A helical minibinder against a bacterial DUF4440 domain-containing protein

The starting design was a 65-residue helical minibinder, rich in charged side chains, with no well-defined position on its target, a bacterial DUF4440 domain-containing protein. All structures and outcomes here were computed, not measured, with each effect judged by comparing predicted interfaces.

Target sequence: MQQTDLAPDRTQDIQTLEDLNRHYVRSAEQSDAAWYQEHLAEDFLSSHRDGSIVDRAGFLQRISGPYPGTNLQAVDVQIRLVGELALIHAGFRYKSLDGKWGSGRYTDIYARRQQRWLCVSAHFNRF

Starting design: QRLSAKEIYRRMKRLAKKIKNGGNDDDYEELEDLYEEFLDYPPKYNSEEIREVKRLLREVKRKRQ

The two are predicted to dock like this:
Amino acid sequence: MQQTDLAPDRTQDIQTLEDLNRHYVRSAEQSDAAWYQEHLAEDFLSSHRDGSIVDRAGFLQRISGPYPGTNLQAVDVQIRLVGELALIHAGFRYKSLDGKWGSGRYTDIYARRQQRWLCVSAHFNRF
Amino acid sequence: QRLSAKEIYRRMKRLAKKIKNGGNDDDYEELEDLYEEFLDYPPKYNSEEIREVKRLLREVKRKRQ
């Protein structure tokens, strides 16, 4: 196995993070807690609109229940490599129970740990 | 003024029953808002109500489909 931290490969990292973002979004809609158990860091924290911070256990509890809408999709995805971290900025859209479209934005931060990208921080807001 | 988790649960139960008996789009909108507000509570407020709220939302989603 080659030491990737000595020979940066932005193209492969970007592709990996794009895949992670797609699975993150799909797993939220499908309530796939197993995906999050594999990809959230142990020290993961999420900032929420009510001013609270939710840790890994709290986040897993939240996503274990049904997503309230359908057709959840990421839009305007921008991935930035910042040193040892990766930032994913994106919007999202969904169809709510009343049939109307809702939206929001999120920022997720990944860190490379043990040769894997793990999500260490999230912040999202629904409009 | 923020509703308590118990108050949200009680409203969700009434609303789910109303939807079961023939709800309208406003009933579904209200239920979604209540569910999202309930999920904003920190995990330390976890109780039987949290499990029941998730079950009620699943039932409503199935009926909507």
């Amino acid at each position: 196995m080659q030491q990737t931290d000595l020979a940066p490969d932005r193209t492969q990292d970007i592709q990996t993070l794009e895949d992670l973002n797609r699975h993150y979004v799909r797993s939220a809609e499908q309530s796939d807690a197993a995906w999050y158990q594999e990809h959230l860091a142990e020290d993961f924290l999420s900032s929420h609109r009510d001013g609270s911070i939710v840790d890994r256990a709290g986040f897993l509890q939240r996503i274990s229940g049904p997503y309230p809408g359908t057709n959840l999709q990421a839009v305007d995805v921008q991935i930035r490599l910042v040193g040892e971290l990766a930032l994913i900025h994106a919007g999202f859209r969904y169809k709510s129970l009343d049939g109307k479209w809702g939206s929001g934005r999120y920022t997720d931060i990944y860190a490379r740990r043990q040769q894997r990208w793990l999500c260490v921080s999230a912040h999202f807001n629904r409009f | 003024q923020r509703l308590s988790a118990k108050e949200i649960y009680r409203r969700m139960k009434r609303l789910a029953k109303k939807i079961k008996n023939g709800g309208n789009d406003d009933d579904y909108e209200e239920l979604e808002d209540l569910y999202e507000e309930f999920l904003d509570y920190p995990p330390k407020y976890n109780s039987e109500e949290i499990r029941e709220v998730k079950r009620l939302l699943r039932e409503v989603k199935r009926k909507r489909q």

Each design was made from the running best, initially the starting design, and compared with it. Substitutions always refer to the binder.

1. Y35D/N46D/R58F/R64K was predicted to be damaging. It exchanged an aromatic ring in helix 2 and a loop amide for carboxylates, and replaced two helix 3 arginines. The binder had no dependable placement before or after, so contacts could not explain the loss.

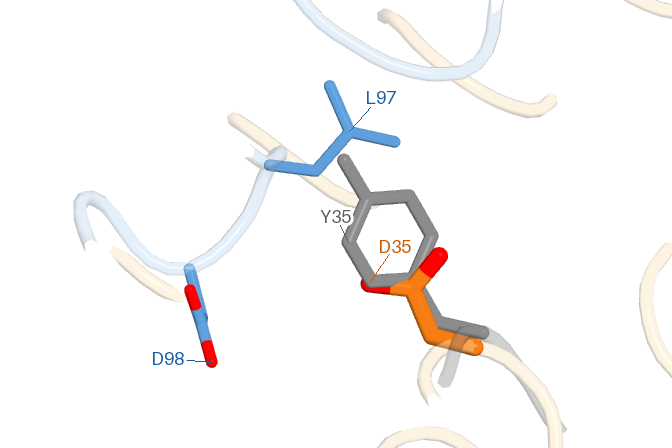
Y35D near target L97 and D98, with the old binder superposed on the new pose, the old side chain gray, the new one orange and target residues blue. Throughout, dashed lines are the polar contacts of just the one model drawn; only those that persist from model to model count as bonds in the text.

2. With R2L/Y28H/E36K/I50V, computed binding went down. The substitutions removed a positive charge near the N-terminus, reversed a charge in helix 2 and shortened two other side chains. The complex remained uncertain, and none could be singled out as the cause.

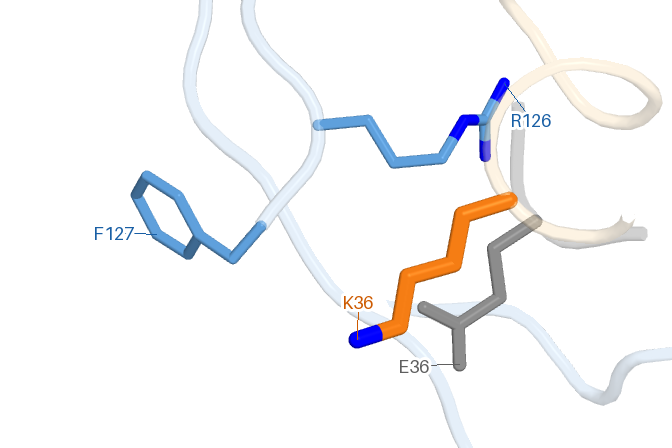
E36K near target R126 and F127, with the old binder superposed on the new pose.

3. Y41F was predicted to be tolerated. Removing the hydroxyl from this helix 2 ring left the binder without a settled position, and the substitution was not kept.

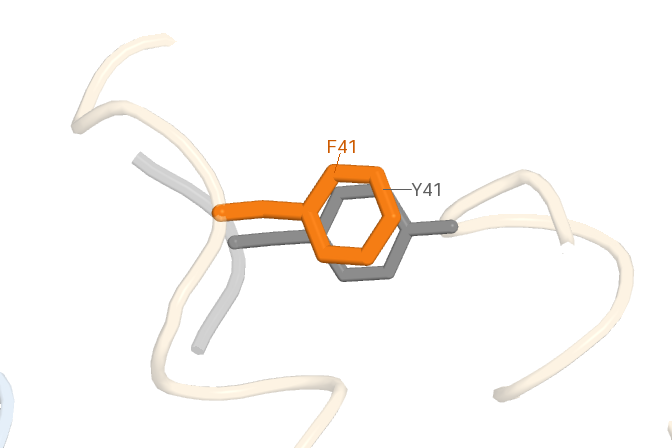
Y41F, with no target residue close enough to be drawn.

4. E32W/L39N/D40N/Y41R left computed binding about level. Helix 2 lost two acidic groups and gained an indole and an arginine, yet this considerable change in surface chemistry produced no reliable docking. It was set aside.

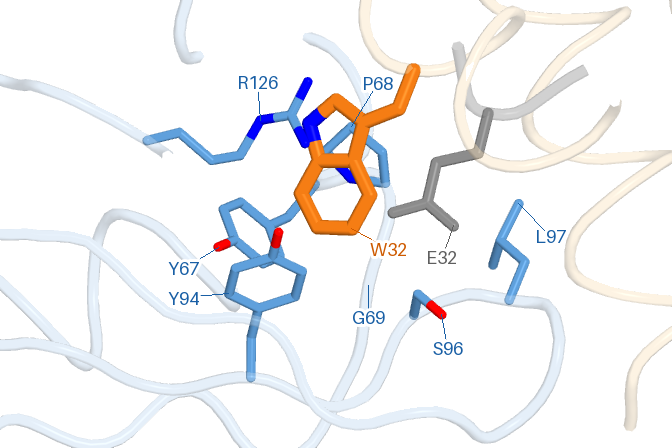
E32W with target Y67, P68, G69, Y94, S96, L97 and R126.

5. R64F was predicted to be damaging. A flexible cation near the end of helix 3 became a rigid, nonpolar ring. The loss belonged to this substitution alone, but neither model was certain enough to show why.

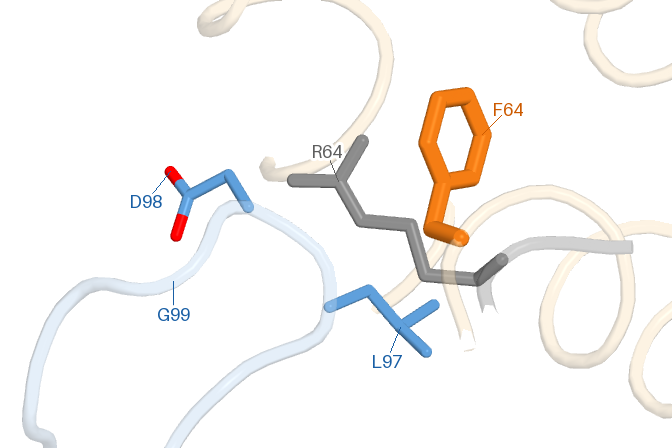
R64F beside target L97, D98 and G99.

6. For K54E/R64V, computed binding fell. Helix 3 gave up two positive charges and took on an acid and a β-branched residue. Valine suits helices less well than arginine does, but with the binder's placement unresolved this was only a possible reason.

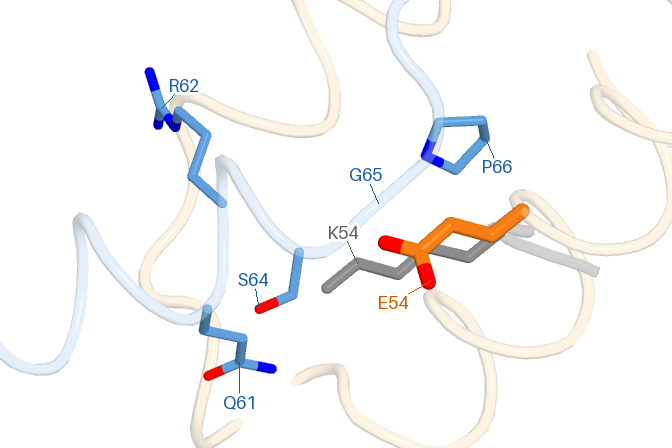
K54E with target Q61, R62, S64, G65 and P66.

7. R2E/Y41R/L57K/R58M was predicted to be damaging. Besides reversing the charge at position 2, it put cations in place of a tyrosine and a leucine and made position 58 nonpolar. No trustworthy interface emerged to account for the result.

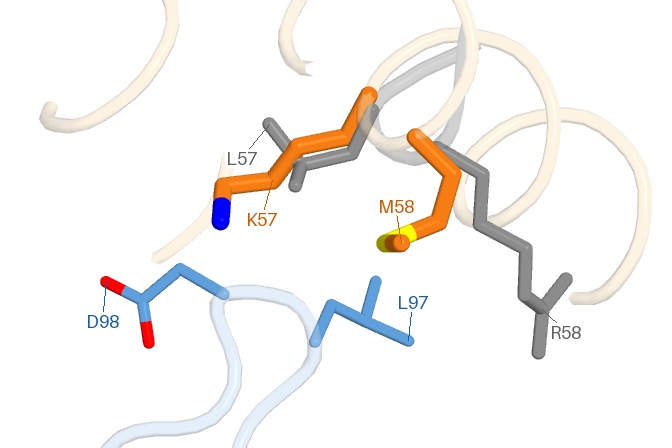
L57K and R58M with target L97 and D98, the old binder superposed on the new pose.

8. D40Y was predicted to be tolerated. A large aromatic side chain replaced a short acid in helix 2 without fixing the binder's orientation, and it was not carried forward.

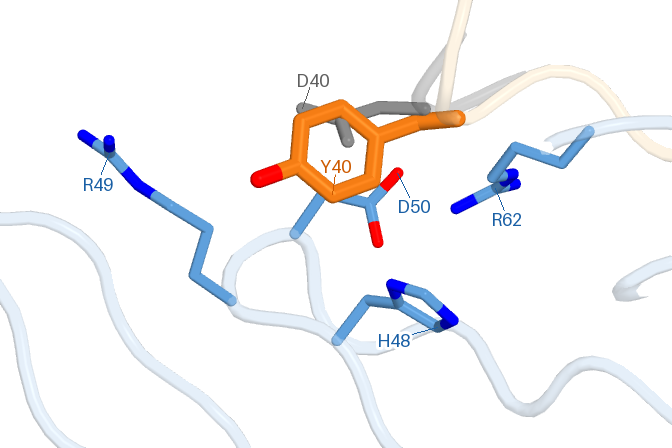
D40Y with target H48, R49, D50 and R62.

9. After K61R, computed binding went down. This helix 3 substitution preserved the charge but exchanged a compact ammonium group for a broad, flat guanidinium. The models were too uncertain to explain why so conservative a change mattered.

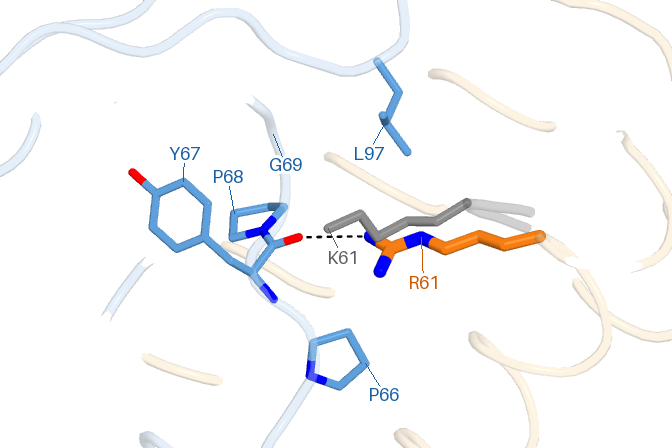
K61R beside target P66, Y67, P68, G69 and L97.

10. E36D/K61P was predicted to be damaging. It shortened an acid in helix 2 and placed proline within helix 3. Proline cannot donate a backbone hydrogen bond and may have disturbed that helix, although there were no reliable target contacts to compare.

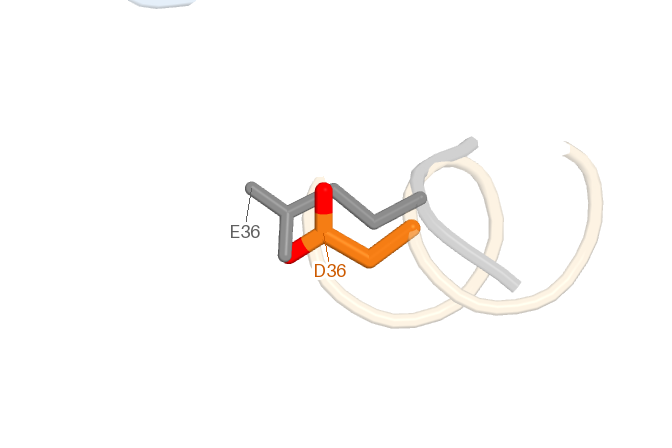
E36D, with the old binder superposed on the new pose and no target residue close enough to be drawn.

11. E32Y/E36M/Y41D/I50S lowered computed binding. Two helix 2 glutamates became largely nonpolar, while a tyrosine and a helix 3 isoleucine became small and polar. The binder again lacked a definite site, leaving the decline unexplained.

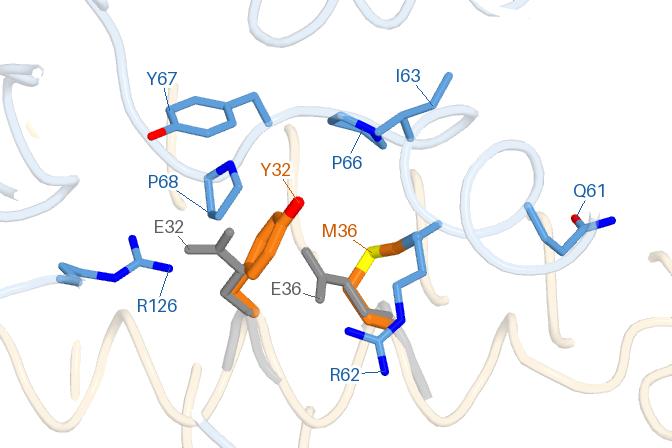
E32Y and E36M with target residues including R62, P66, Y67, P68 and R126, the old binder superposed on the new pose.

12. R64L was predicted to be tolerated. Leucine removed the same charge that phenylalanine had removed in design 5, so loss of charge alone was an unlikely explanation for that earlier decline. The docking stayed ambiguous, and arginine was retained.

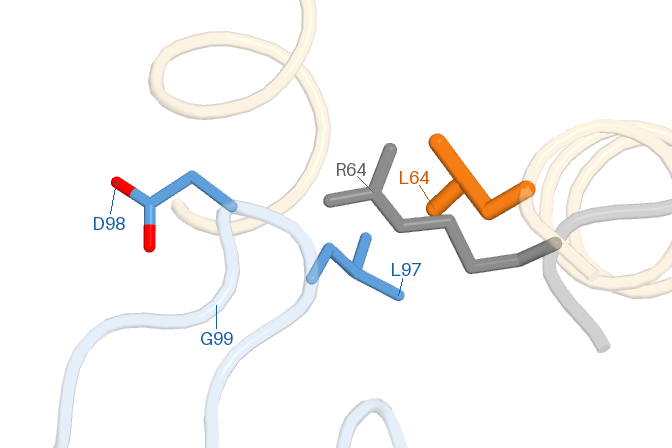
R64L beside target L97, D98 and G99.

13. With D40L, computed binding was essentially unchanged. Like tyrosine, an aliphatic side chain at this helix 2 position failed to settle the binder on the target. The starting design remained the running best.

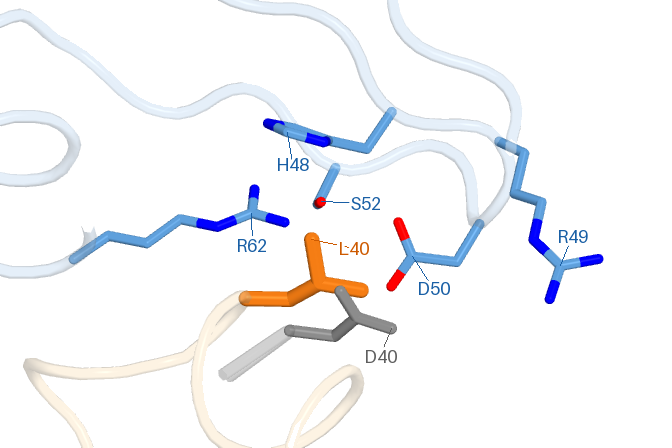
D40L with target H48, R49, D50, S52 and R62.

14. P42I/K54Y was predicted to be strongly advantageous and became the running best. The previously unplaced binder now adopted a defined position. Its I42, in helix 2, lay against Q61 and R62 of a target helix. Its Y54, in helix 3, hydrogen-bonded to the backbone of those same residues and rested on G65 and P66 in the target loop that follows. Tyrosine plausibly suited this junction because its hydroxyl could reach exposed backbone while its ring covered the glycine and proline. Isoleucine offered a branched nonpolar surface to the aliphatic parts of the target side chains. Neither substitution was tested alone, so the credit belonged to the pair.

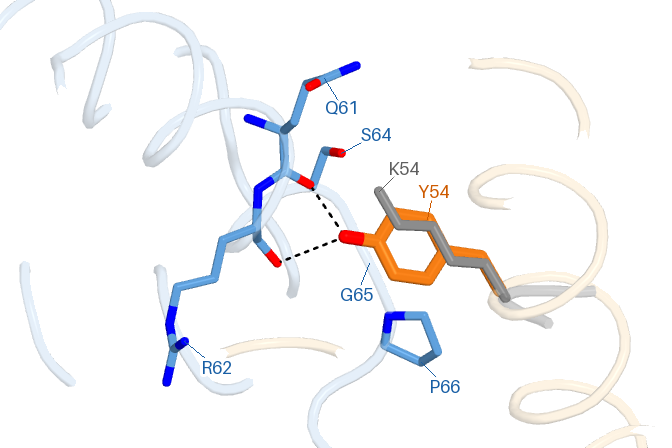
K54Y with target Q61, R62, S64, G65 and P66.

15. D25N/E29Q/R58Y/R64K was predicted to be tolerated and was not kept. In helix 2, N25 made fuller contact with target D98 than the aspartate had, and Q29 removed a like-charge encounter with that same acid. In helix 3, Y58 lay against target P66 much as the arginine had. However, K64 only grazed target L97 and D98, whose backbone R64 had hydrogen-bonded, and binder E32 lost its salt bridge to target R126. Relief of repulsion may have been offset by the loss of these polar bonds.

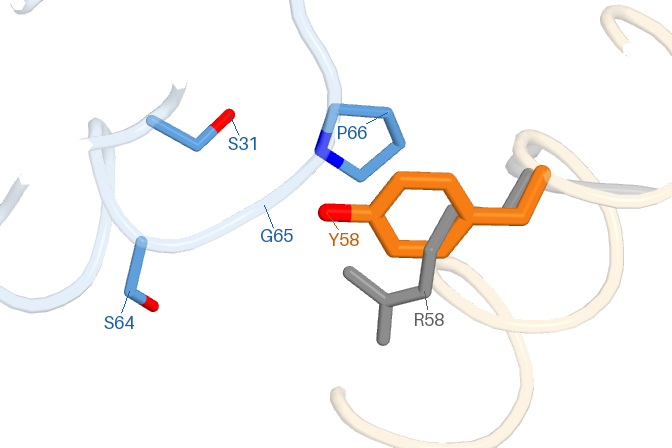
R58Y with target S31, S64, G65 and P66.

16. With E32H, computed binding went up, giving a new running best. The helix 2 glutamate had touched target P68 and S96, hydrogen-bonded to S96 and the L97 backbone, and formed a salt bridge with R126. Histidine kept the backbone bond and the contact with P68 and S96, and extended its packing to target Y94 and L97. Meanwhile binder D33 took over the salt bridge to R126. Binder L31 also reached target L97 and binder D40 leaned on target H48, although binder Y35 lost contact with target P66. A compact, polar ring probably fitted this partly nonpolar site better than a carboxylate, particularly with a neighboring acid available to pair with the arginine.

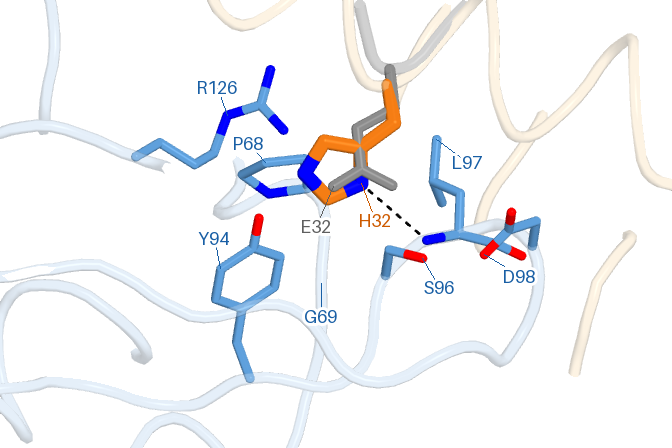
E32H with target P68, G69, Y94, S96, L97, D98 and R126.

17. R58E/K61F was predicted to be damaging and was discarded. Binder E58 still touched target P66. F61 spread across target P66, Y67, P68 and L97, but could not make the hydrogen bonds that K61 had donated to the backbone of Y67 and G69. Elsewhere, binder H32 and Y54 gained contact with target R126 and S64, respectively, while binder R2 lost a bond to the target D50 backbone, L31 left target L97, and H32 left target S96. Broader nonpolar contact may have been a poor exchange for satisfying the loop's carbonyls, though the charge reversal at position 58 could also have contributed.

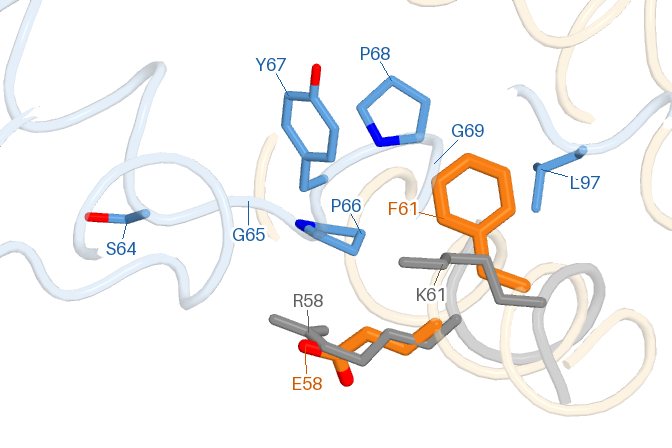
K61F and R58E with the target segment from S64 to G69 and with L97.

18. Y41H was predicted to be advantageous and became the running best. The helix 2 tyrosine had only brushed target D50, whereas histidine formed a hydrogen bond with this loop acid. The shorter ring apparently placed a donor at a more suitable distance, enough to outweigh the loss of a hydrogen bond between binder D40 and target H48. Earlier substitutions at position 41 had been made before the binder was reliably placed, so they offered no direct comparison.

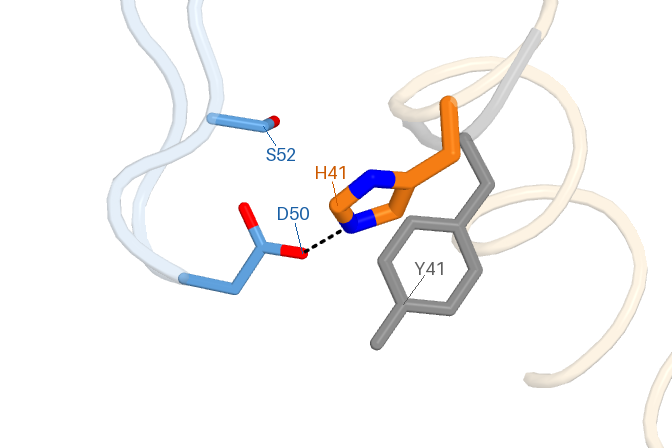
Y41H beside target D50 and S52.

19. For D25S/Y28F/E37Y/L39Q, all in helix 2, computed binding went up, and the design became the running best. D25 had scarcely reached target D98, whereas S25 hydrogen-bonded to both D98 and K100, as a neutral hydroxyl that can donate and accept is able to do. F28 kept the tyrosine's packing against target L97 and D98. Y37 just brushed target D50, where the glutamate had made no lasting contact. Q39 stayed against target R62 and bonded to its backbone, whereas L39 had bonded to R62 through its own backbone.

Elsewhere, binder H32 gained packing and a hydrogen bond with target R126, and binder Y35 returned to target P66. Binder E29 moved out of its like-charge contact with target D98, and binder L31 lost touch with target L97. Less acidic crowding around D98 was a plausible contributor, but no substitution was isolated.

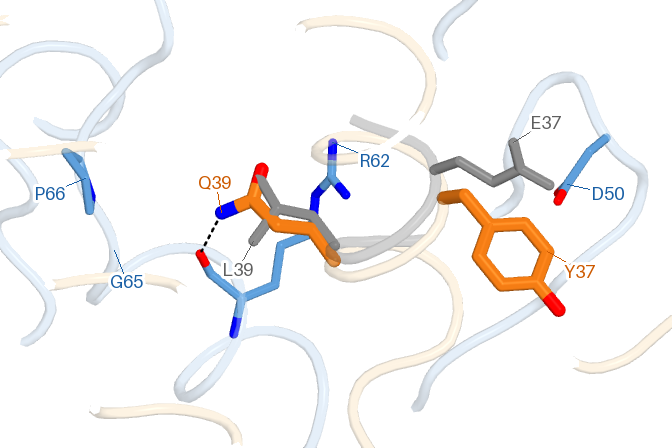
L39Q and E37Y with target D50, R62, G65 and P66.

The best design overall was design 19, which carried D25S/Y28F/E32H/E37Y/L39Q/Y41H/P42I/K54Y. Its interface was confidently modelled, and its predicted binding was far better than that of the starting design.

Final design: QRLSAKEIYRRMKRLAKKIKNGGNSDDFEELHDLYEYFQDHIPKYNSEEIREVYRLLREVKRKRQ

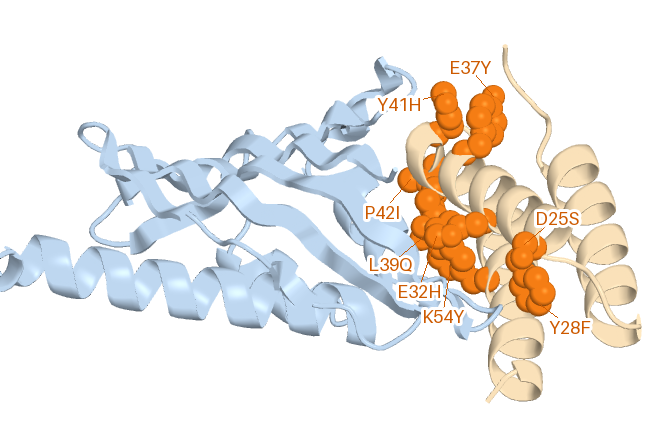
The final complex, with the target pale blue, the binder pale orange and the side chains that differ from the start shown as orange spheres.

For this target, the predictions favored a binder that used helices 2 and 3 to cover the target helix around Q61 and R62 and the proline-containing loop after it. The largest gain came with a branched nonpolar residue at binder position 42 together with tyrosine at 54. Binder Y35, L57 and R58 added packing around the loop prolines, and binder P43 rested on target V54. Exposed target backbone called for hydrogen-bond donors, supplied by binder Y35, Q39, Y54, K61 and R64.

Histidine had the clearest individual support, at binder position 32 among target P68, Y94 and R126, and at 41 beside target D50. Acids suited the target's arginines: binder E29, D33 and E36 paired with R126, D33 and E36 also with R49, and D40 with R62, although D40 remained close to the like charge of target D50. Near target L97, D98 and K100, the favored design had an aromatic ring at 28 and a small neutral hydroxyl at 25.

The predictions argued for caution in replacing K61, since every design that did so fared worse, including one with arginine as the only change. They also suggested, less firmly, keeping acids away from target D98 and not trading hydrogen bonds to the target backbone for nonpolar bulk.